The target was large ribosomal subunit protein bL33m, from Opisthokonta.

Target sequence: MFLTTVNLAAKAKSKYILVQLVSAAGTGYTANRVRLRLAEKLVMLKHDPIVNKHVLFHEKKKIRSV

Starting antibody Fv, with VH and VL each numbered sequentially: VH: EVKLLESGGGLVQPGGSLKLSCAASGFTFEGYSMNWVRQAPGKGLEWIGEIKPDGSTINYTPSLKDKFIISRDNAKNTLYLQMIKVRSEDTALYYCVREKGYGLLLDSWGQGTLVTVSA VL: QAVVTQESALTTSPGETVTLTCRSSTGAITDAHSANWVQEKPDHLFTGLIGGTSYRFPGVPARFSGSLIGDKAALTITGAQTEDEAIYFCALDSGNTLVFGGGTKLTVL

Modelled complex:
Amino acid sequence: MFLTTVNLAAKAKSKYILVQLVSAAGTGYTANRVRLRLAEKLVMLKHDPIVNKHVLFHEKKKIRSV
Amino acid sequence: EVKLLESGGGLVQPGGSLKLSCAASGFTFEGYSMNWVRQAPGKGLEWIGEIKPDGSTINYTPSLKDKFIISRDNAKNTLYLQMIKVRSEDTALYYCVREKGYGLLLDSWGQGTLVTVSA
Amino acid sequence: QAVVTQESALTTSPGETVTLTCRSSTGAITDAHSANWVQEKPDHLFTGLIGGTSYRFPGVPARFSGSLIGDKAALTITGAQTEDEAIYFCALDSGNTLVFGGGTKLTVL
């Protein structure tokens, strides 16, 4: 089953986006989450395996629409 | 501006049931986990539970699991708390609370609705 | 279930730094535990201050900060103001549950 190029070009913006969350520990470790486009930027407490600690992760950028 | 307005409180007899509502406005409701918290007269706060944005996961304080049902209607921007076979210890102010992110980060609180359980 | 313990009351003066603490009956509070701090003013006016142990919510004055100190979670008010007189609740996230402490009444004289 193939999506047509016309359908892709005509699509309205998705209400969901995939965003990158970055460790506040400064390790460069990241995690991706889906959120509503219109929701506030994400923050969460998450394990960073590089420092083996739970730290805050802050949304840095949109990766793509979902 | 985030606004949370609880309703549906009132007098209820022991053994009865009651469904509380929380009307949400000023934010995209379906993007946020929501929580219920209660405060009995002269007592501290007790977390009842949370429901994820899409309603897929509901977490409860274990001792309260069989007393309450949390649900949400994202089309109506409304959070619900169904109370089952209420007892006198369920007399409390019941608060609707918004959660920021994914970690029980409780940022915005409603004004509460009073439930009084009395024979 | 864990019992979360806070000081019952603390007194400070305007301009002073005061630290409120939060302890768990199950052991040390670590980075794996998310601590929340909530302010209650009359009449049952609740405002979230801190989540995730150290994340200050938007709009919360910068004098409020959250941290871990030793085995405890802490809320520090740097330069307390008279309007900070309130009850402060700590809540600990422990494996998909949240447990509130009994609250600390802060008096600012």

Every structure described here, and every gain, loss or lack of change in binding, was estimated by computation rather than measured.

The first step swapped L to F at position 105 of VH, in CDR-H3, where the leucine had only grazed target V43. The swap was predicted to boost binding and entered the working design. The phenylalanine rested against both V43 and M44, so its larger ring probably covered a hydrophobic stretch of target strand that leucine could hardly reach.

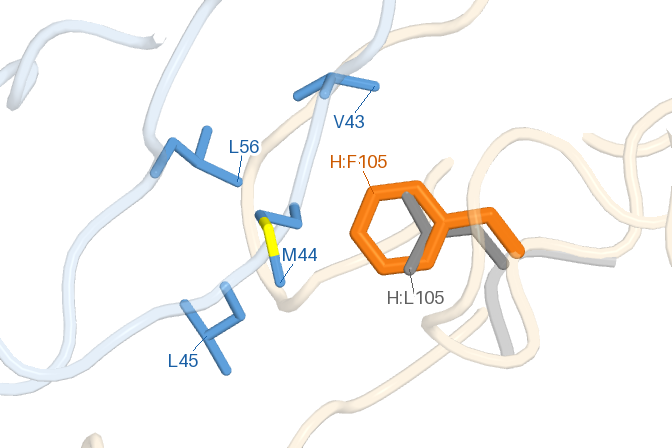
L to F at VH position 105 beside target V43, M44, L45 and L56, with the old side chain in gray, the new one in orange and target residues in blue. Only one of the repeated predictions is pictured each time, with dashes for its possible hydrogen bonds; some don't hold up in repeat predictions, and the text doesn't count them.

The second step combined E to W at position 30 of VH with D to F at position 31 of VL. The glutamate had formed a salt bridge with target K15 and leaned on L36, while the aspartate had lain against K53 and H54, hydrogen bonding to the side chain and backbone of H54. The predicted effect was strongly negative, and the complex could not be modelled reliably. Both acids had faced basic or polar partners that aromatic rings would serve poorly, although the cost of each swap could not be separated.

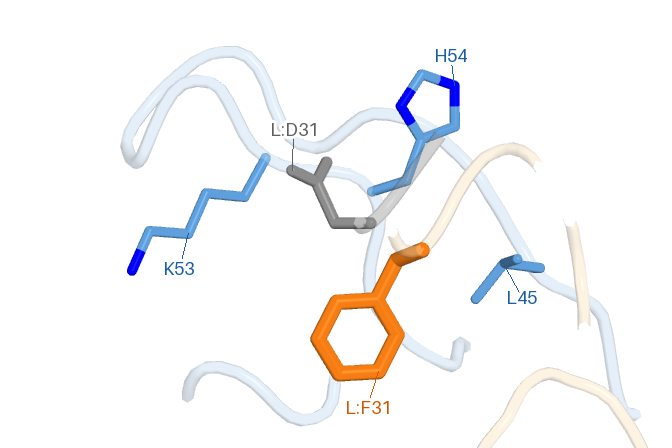
D to F at VL position 31, with target L45, K53 and H54.

Next came Y to V at position 102 of VH, together with G to V at position 52 of VL. In the working design, the tyrosine had brushed target V34, and the glycine L45 and L56. Together the swaps were predicted to diminish binding sharply, leaving no dependable binding mode. Losing the ring or crowding the space beside the glycine could each have been responsible.

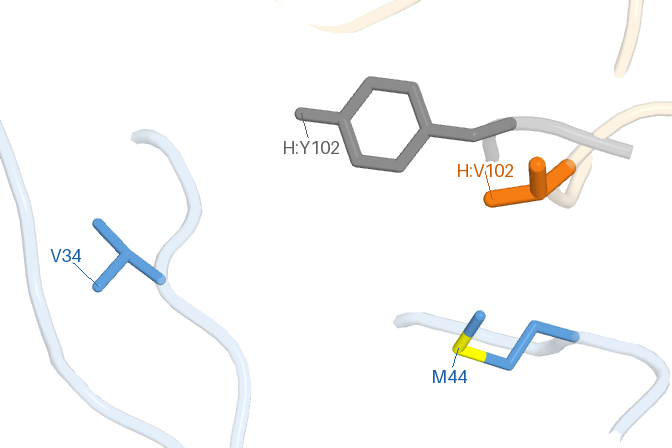
Y to V at VH position 102, with target V34 and M44.

The fourth step swapped F to Y at position 105 of VH, where the ring lay against target V43 and M44. Its predicted effect was heavily negative, and the antibody's placement became uncertain. Since tyrosine adds only a hydroxyl, the site seemed to lack either the room or a hydrogen-bonding partner for that group.

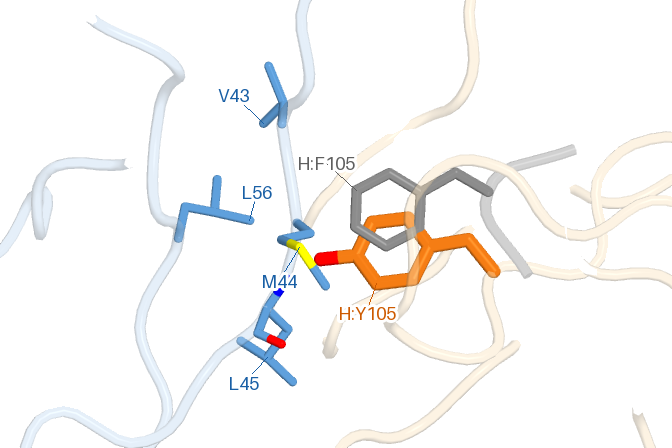
F to Y at VH position 105, with target V43, M44, L45 and L56.

In CDR-H3, VH K100 had formed a salt bridge with target E40, donated a hydrogen bond to the backbone of K41 and touched V43. Swapping K to W at position 100 was predicted to diminish binding greatly. The tryptophan only skimmed those residues, suggesting that bulk could not replace a flexible, positively charged side chain at this target loop.

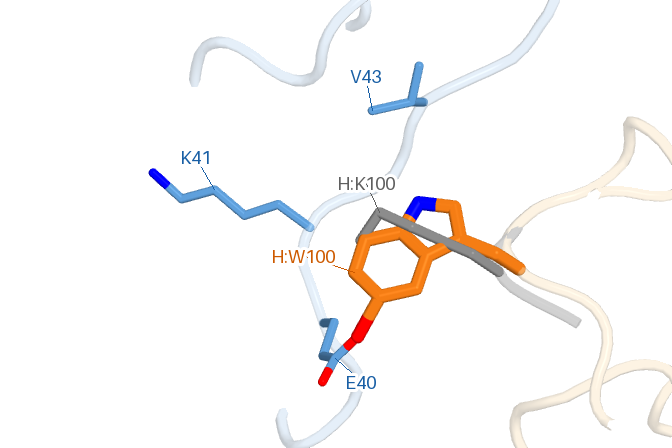
K to W at VH position 100, with target E40, K41 and V43.

The sixth step swapped G to H at position 31 of VH, a CDR-H1 residue in faint contact with target L36. Here the predicted effect was strongly negative. The histidine did settle against L36, L38 and A39, and VH Y32 gained a hydrogen bond to E40. However, Y32 lost touch with A39, and VH E30 lost both its salt bridge to K15 and its contact with L36. The added side chain apparently made its contacts at the expense of more valuable ones next door.

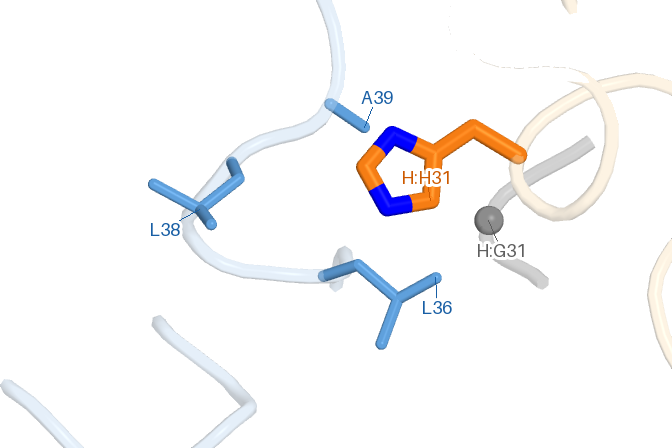
G to H at VH position 31, with target L36, L38 and A39.

The neighbouring VH tyrosine, which lay against target A39 and E40 and hydrogen bonded to the E40 backbone, was then swapped, Y to T at position 32. The predicted effect was about neutral, and the tyrosine was retained. Threonine made no lasting contact, and VH K100 lost its bond to the K41 backbone. VH T28 may have compensated by reaching A39 and hydrogen bonding to the backbone of L38.

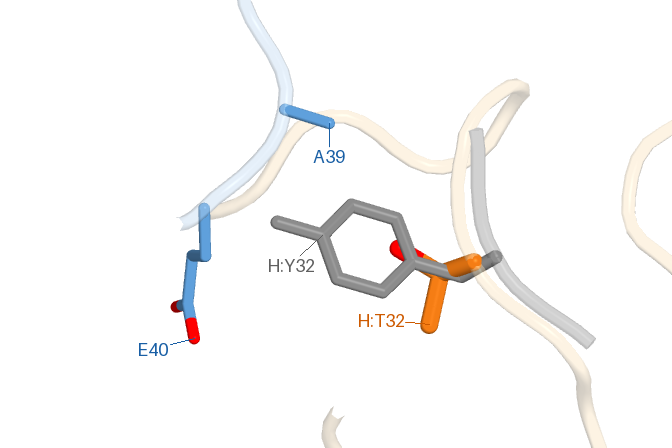
Y to T at VH position 32, with target A39 and E40.

The eighth step swapped G to P at position 52 of VL, in CDR-L2, at the fringe of target L45 and L56. Proline was predicted to diminish binding severely, and no trustworthy complex emerged. As with the earlier valine, the position may have needed the small size or backbone freedom of glycine.

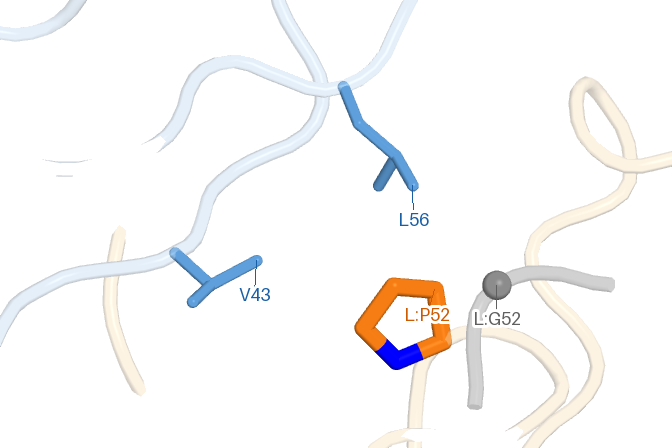
G to P at VL position 52, with target V43 and L56.

The ninth step paired R to H at position 98 of VH with Y to N at position 55 of VL. The arginine had formed a salt bridge with target E40, and the tyrosine had spanned V43, L56 and H58. For this pair the predicted effect was strongly negative. The histidine had no stable contact, the asparagine kept only L56, and the antibody shifted on the target. VH T28 and Y32 found new hydrogen bonds to E40, but Y32 lost its former backbone bond and its contact with A39, and VH K100 lost its salt bridge. Weaker charge pairing and reduced aromatic coverage were both plausible causes.

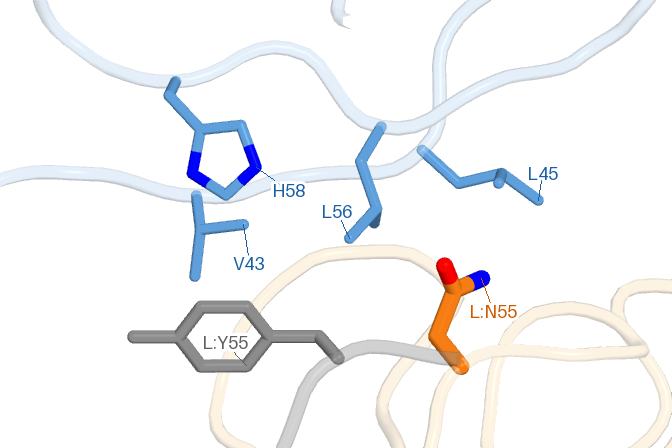
Y to N at VL position 55, with target V43, L45, L56 and H58.

The tenth step swapped A to V at position 35 of VL, a CDR-L1 residue with no persistent target contact. Valine was predicted to boost binding and was carried forward. It did not engage the target either, so the contacts offered no explanation; firmer packing within the antibody was one possibility.

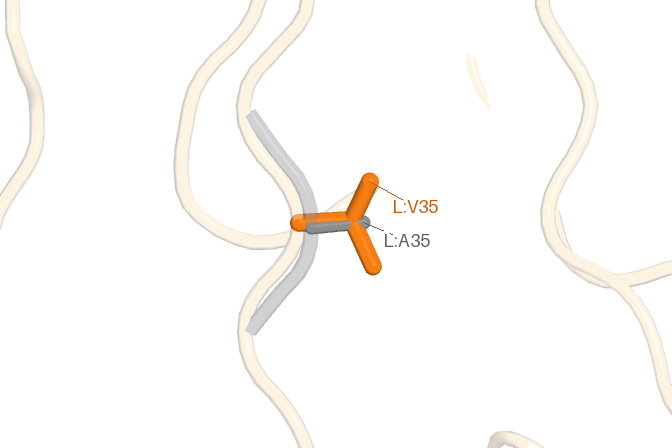
A to V at VL position 35, with no target residue close enough to be drawn.

The next swap was T to V at position 28 of VH, where threonine had rested against target L36 and L38. Predicted binding was essentially unchanged, and the swap was not kept. Valine retained only the L38 contact, and its similar branched shape seemed sufficient without the hydroxyl.

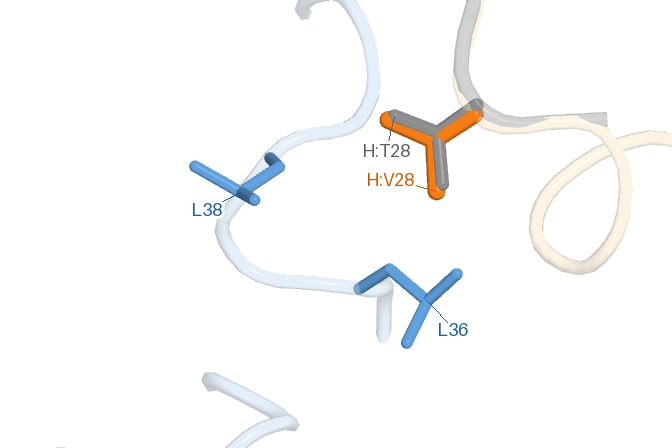
T to V at VH position 28, with target L36 and L38.

The twelfth step combined G to P at position 103 of VH with G to D at position 95 of VL. Neither glycine had been in regular contact with the target. The predicted effect was positive, and both swaps joined the working design. The proline lightly touched target L45, while the aspartate stayed clear of the target. Nearby, VH Y102 gained a backbone-to-backbone hydrogen bond with L45, and VH F105 also reached L45. In exchange, Y102 gave up its contact with L42 and a hydrogen bond to the V34 backbone, and VH K100 left V43. Proline might have stiffened CDR-H3 in a shape suited to the target strand, but neither swap was tested alone.

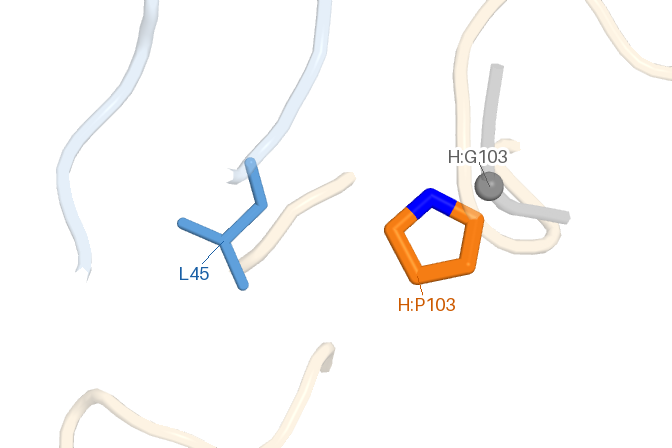
G to P at VH position 103, with target L45.

In CDR-L1, a serine that just reached target L45 was then swapped, S to H at position 34 of VL. A large negative effect was predicted, and the complex lost any well-defined arrangement. The ring was probably too bulky for the space beside L45.

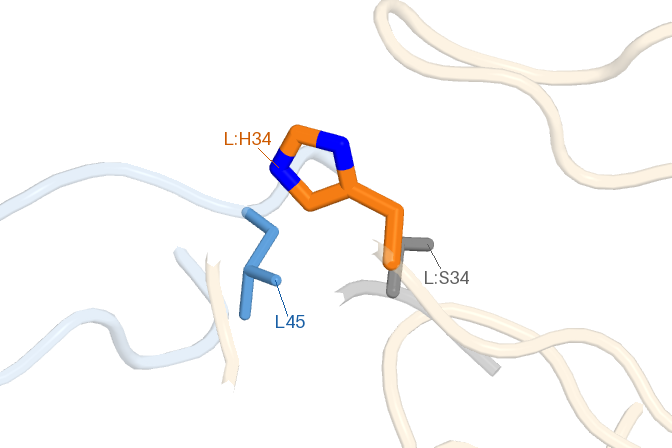
S to H at VL position 34, with target L45.

The fourteenth step swapped K to D at position 100 of VH, where lysine still paired with target E40 and bonded to the K41 backbone. This was predicted to diminish binding drastically, with no reliable placement of the antibody. Aspartate would be repelled by E40 and could not donate the hydrogen bond. Together with the tryptophan result, this pointed to a need for positive charge here.

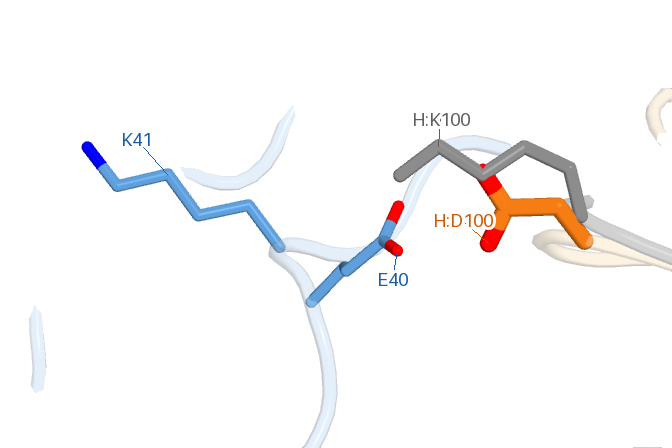
K to D at VH position 100, laid onto the earlier design's pose, with target E40 and K41.

The fifteenth step combined D to M at position 107 of VH with V to A at position 35 of VL, restoring the original alanine. Neither outgoing residue had been in sustained contact with the target. The predicted effect was strongly negative. The replacements also made no lasting contact, but VH K100 lost its bond to the K41 backbone. Undoing the valine may have accounted for part of the loss, and D107 may have helped to organize CDR-H3, though the contacts did not settle the matter.

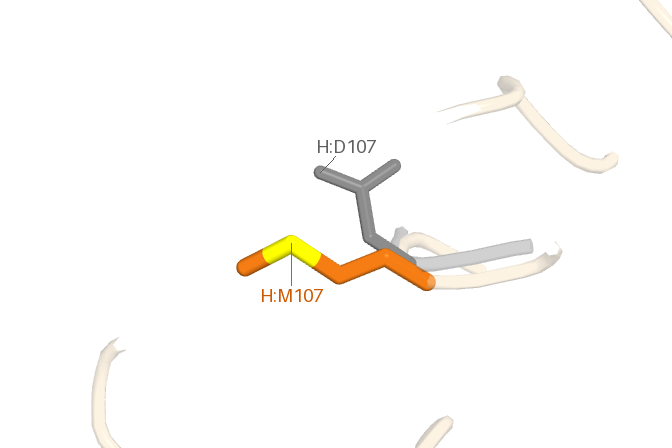
D to M at VH position 107, with no target residue close enough to be drawn.

By this stage VH Y102 lay against target M44 and formed backbone-to-backbone hydrogen bonds with V43 and L45. Swapping Y to F at position 102 had a roughly neutral predicted effect, and the tyrosine stayed. Phenylalanine preserved all these interactions, as might be expected when they involved the main chain and ring rather than the hydroxyl.

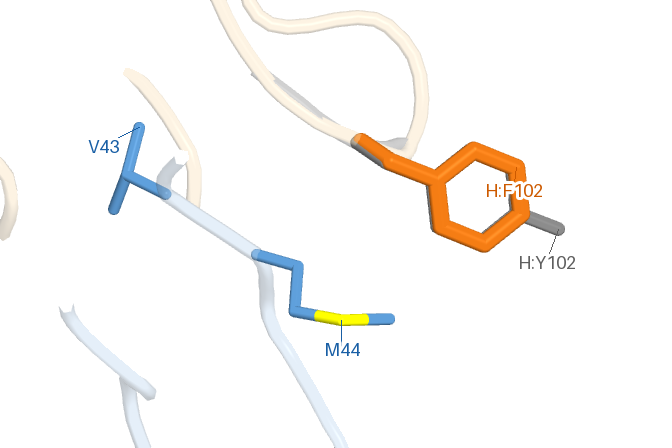
Y to F at VH position 102, with target V43 and M44.

The seventeenth step repeated Y to T at position 32 of VH in the updated working design, where the tyrosine still touched target A39 and E40 and bonded to the E40 backbone. It was predicted to leave binding about the same and was not adopted. Threonine again made no lasting contact, VH K100 lost its bond to K41, and VH T28 picked up A39. The tyrosine thus appeared replaceable despite its contacts.

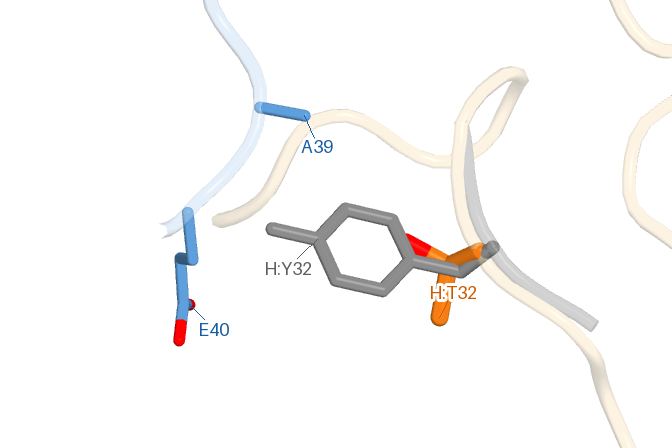
Y to T at VH position 32, with target A39 and E40.

The eighteenth step swapped F to V at position 105 of VH, whose ring now contacted target V43, M44, L45 and L56. Valine was predicted to diminish binding greatly, and no credible binding mode remained. It was presumably too short to cover this patch, consistent with the earlier advantage of phenylalanine over leucine.

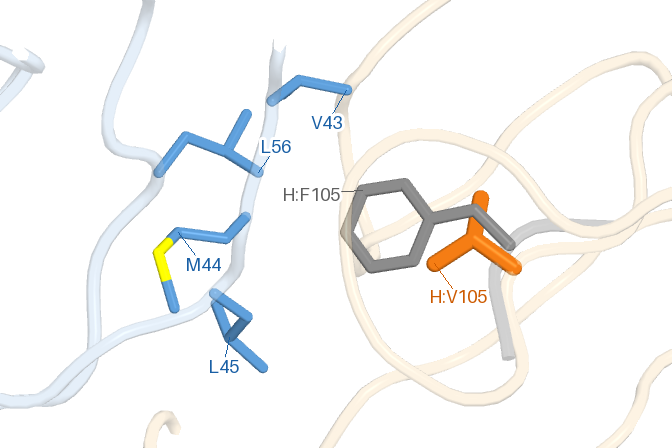
F to V at VH position 105, laid onto the earlier design's pose, with target V43, M44, L45 and L56.

The best design was therefore the one reached at the twelfth step, carrying F105 and P103 in VH and V35 and D95 in VL. It was predicted to bind far better than the starting antibody, and its interface was modelled with confidence.

Final sequence: VH: EVKLLESGGGLVQPGGSLKLSCAASGFTFEGYSMNWVRQAPGKGLEWIGEIKPDGSTINYTPSLKDKFIISRDNAKNTLYLQMIKVRSEDTALYYCVREKGYPLFLDSWGQGTLVTVSA VL: QAVVTQESALTTSPGETVTLTCRSSTGAITDAHSVNWVQEKPDHLFTGLIGGTSYRFPGVPARFSGSLIGDKAALTITGAQTEDEAIYFCALDSDNTLVFGGGTKLTVL

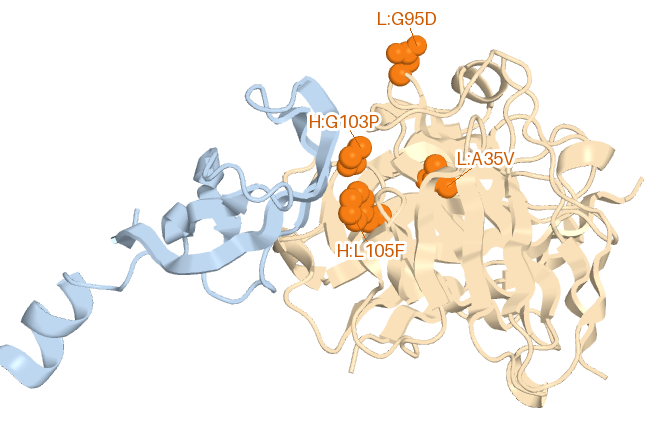
The whole final complex, with the target in pale blue, the binder in pale orange and side chains that differ from the start as orange spheres.

Overall, the predictions favored a binder that covered the target's hydrophobic strand residues and matched the charges around them. The patch of V43, M44, L45 and L56 was best served by phenylalanine at VH 105, with leucine less suitable and tyrosine or valine far less so. Beside it, VH 102 paired its backbone with the target strand and accepted either tyrosine or phenylalanine. The loop at target E40 and K41 called for a positively charged hydrogen-bond donor, lysine at VH 100.

The predictions also favored keeping VH R98 against target E40, VH E30 against K15, VL D31 against K53 and H54, and VL Y55 across V43, L56 and H58, although each was changed only as part of a pair. Valine at VL 35 helped without touching the target, and VH P103 and VL D95 were favored jointly, while VH 28 and 32 tolerated the swaps tried. The changes to avoid were removing complementary charges, shrinking or hydroxylating the ring at VH 105, and putting larger or more rigid residues in place of the small VH G31, VL S34 and VL G52.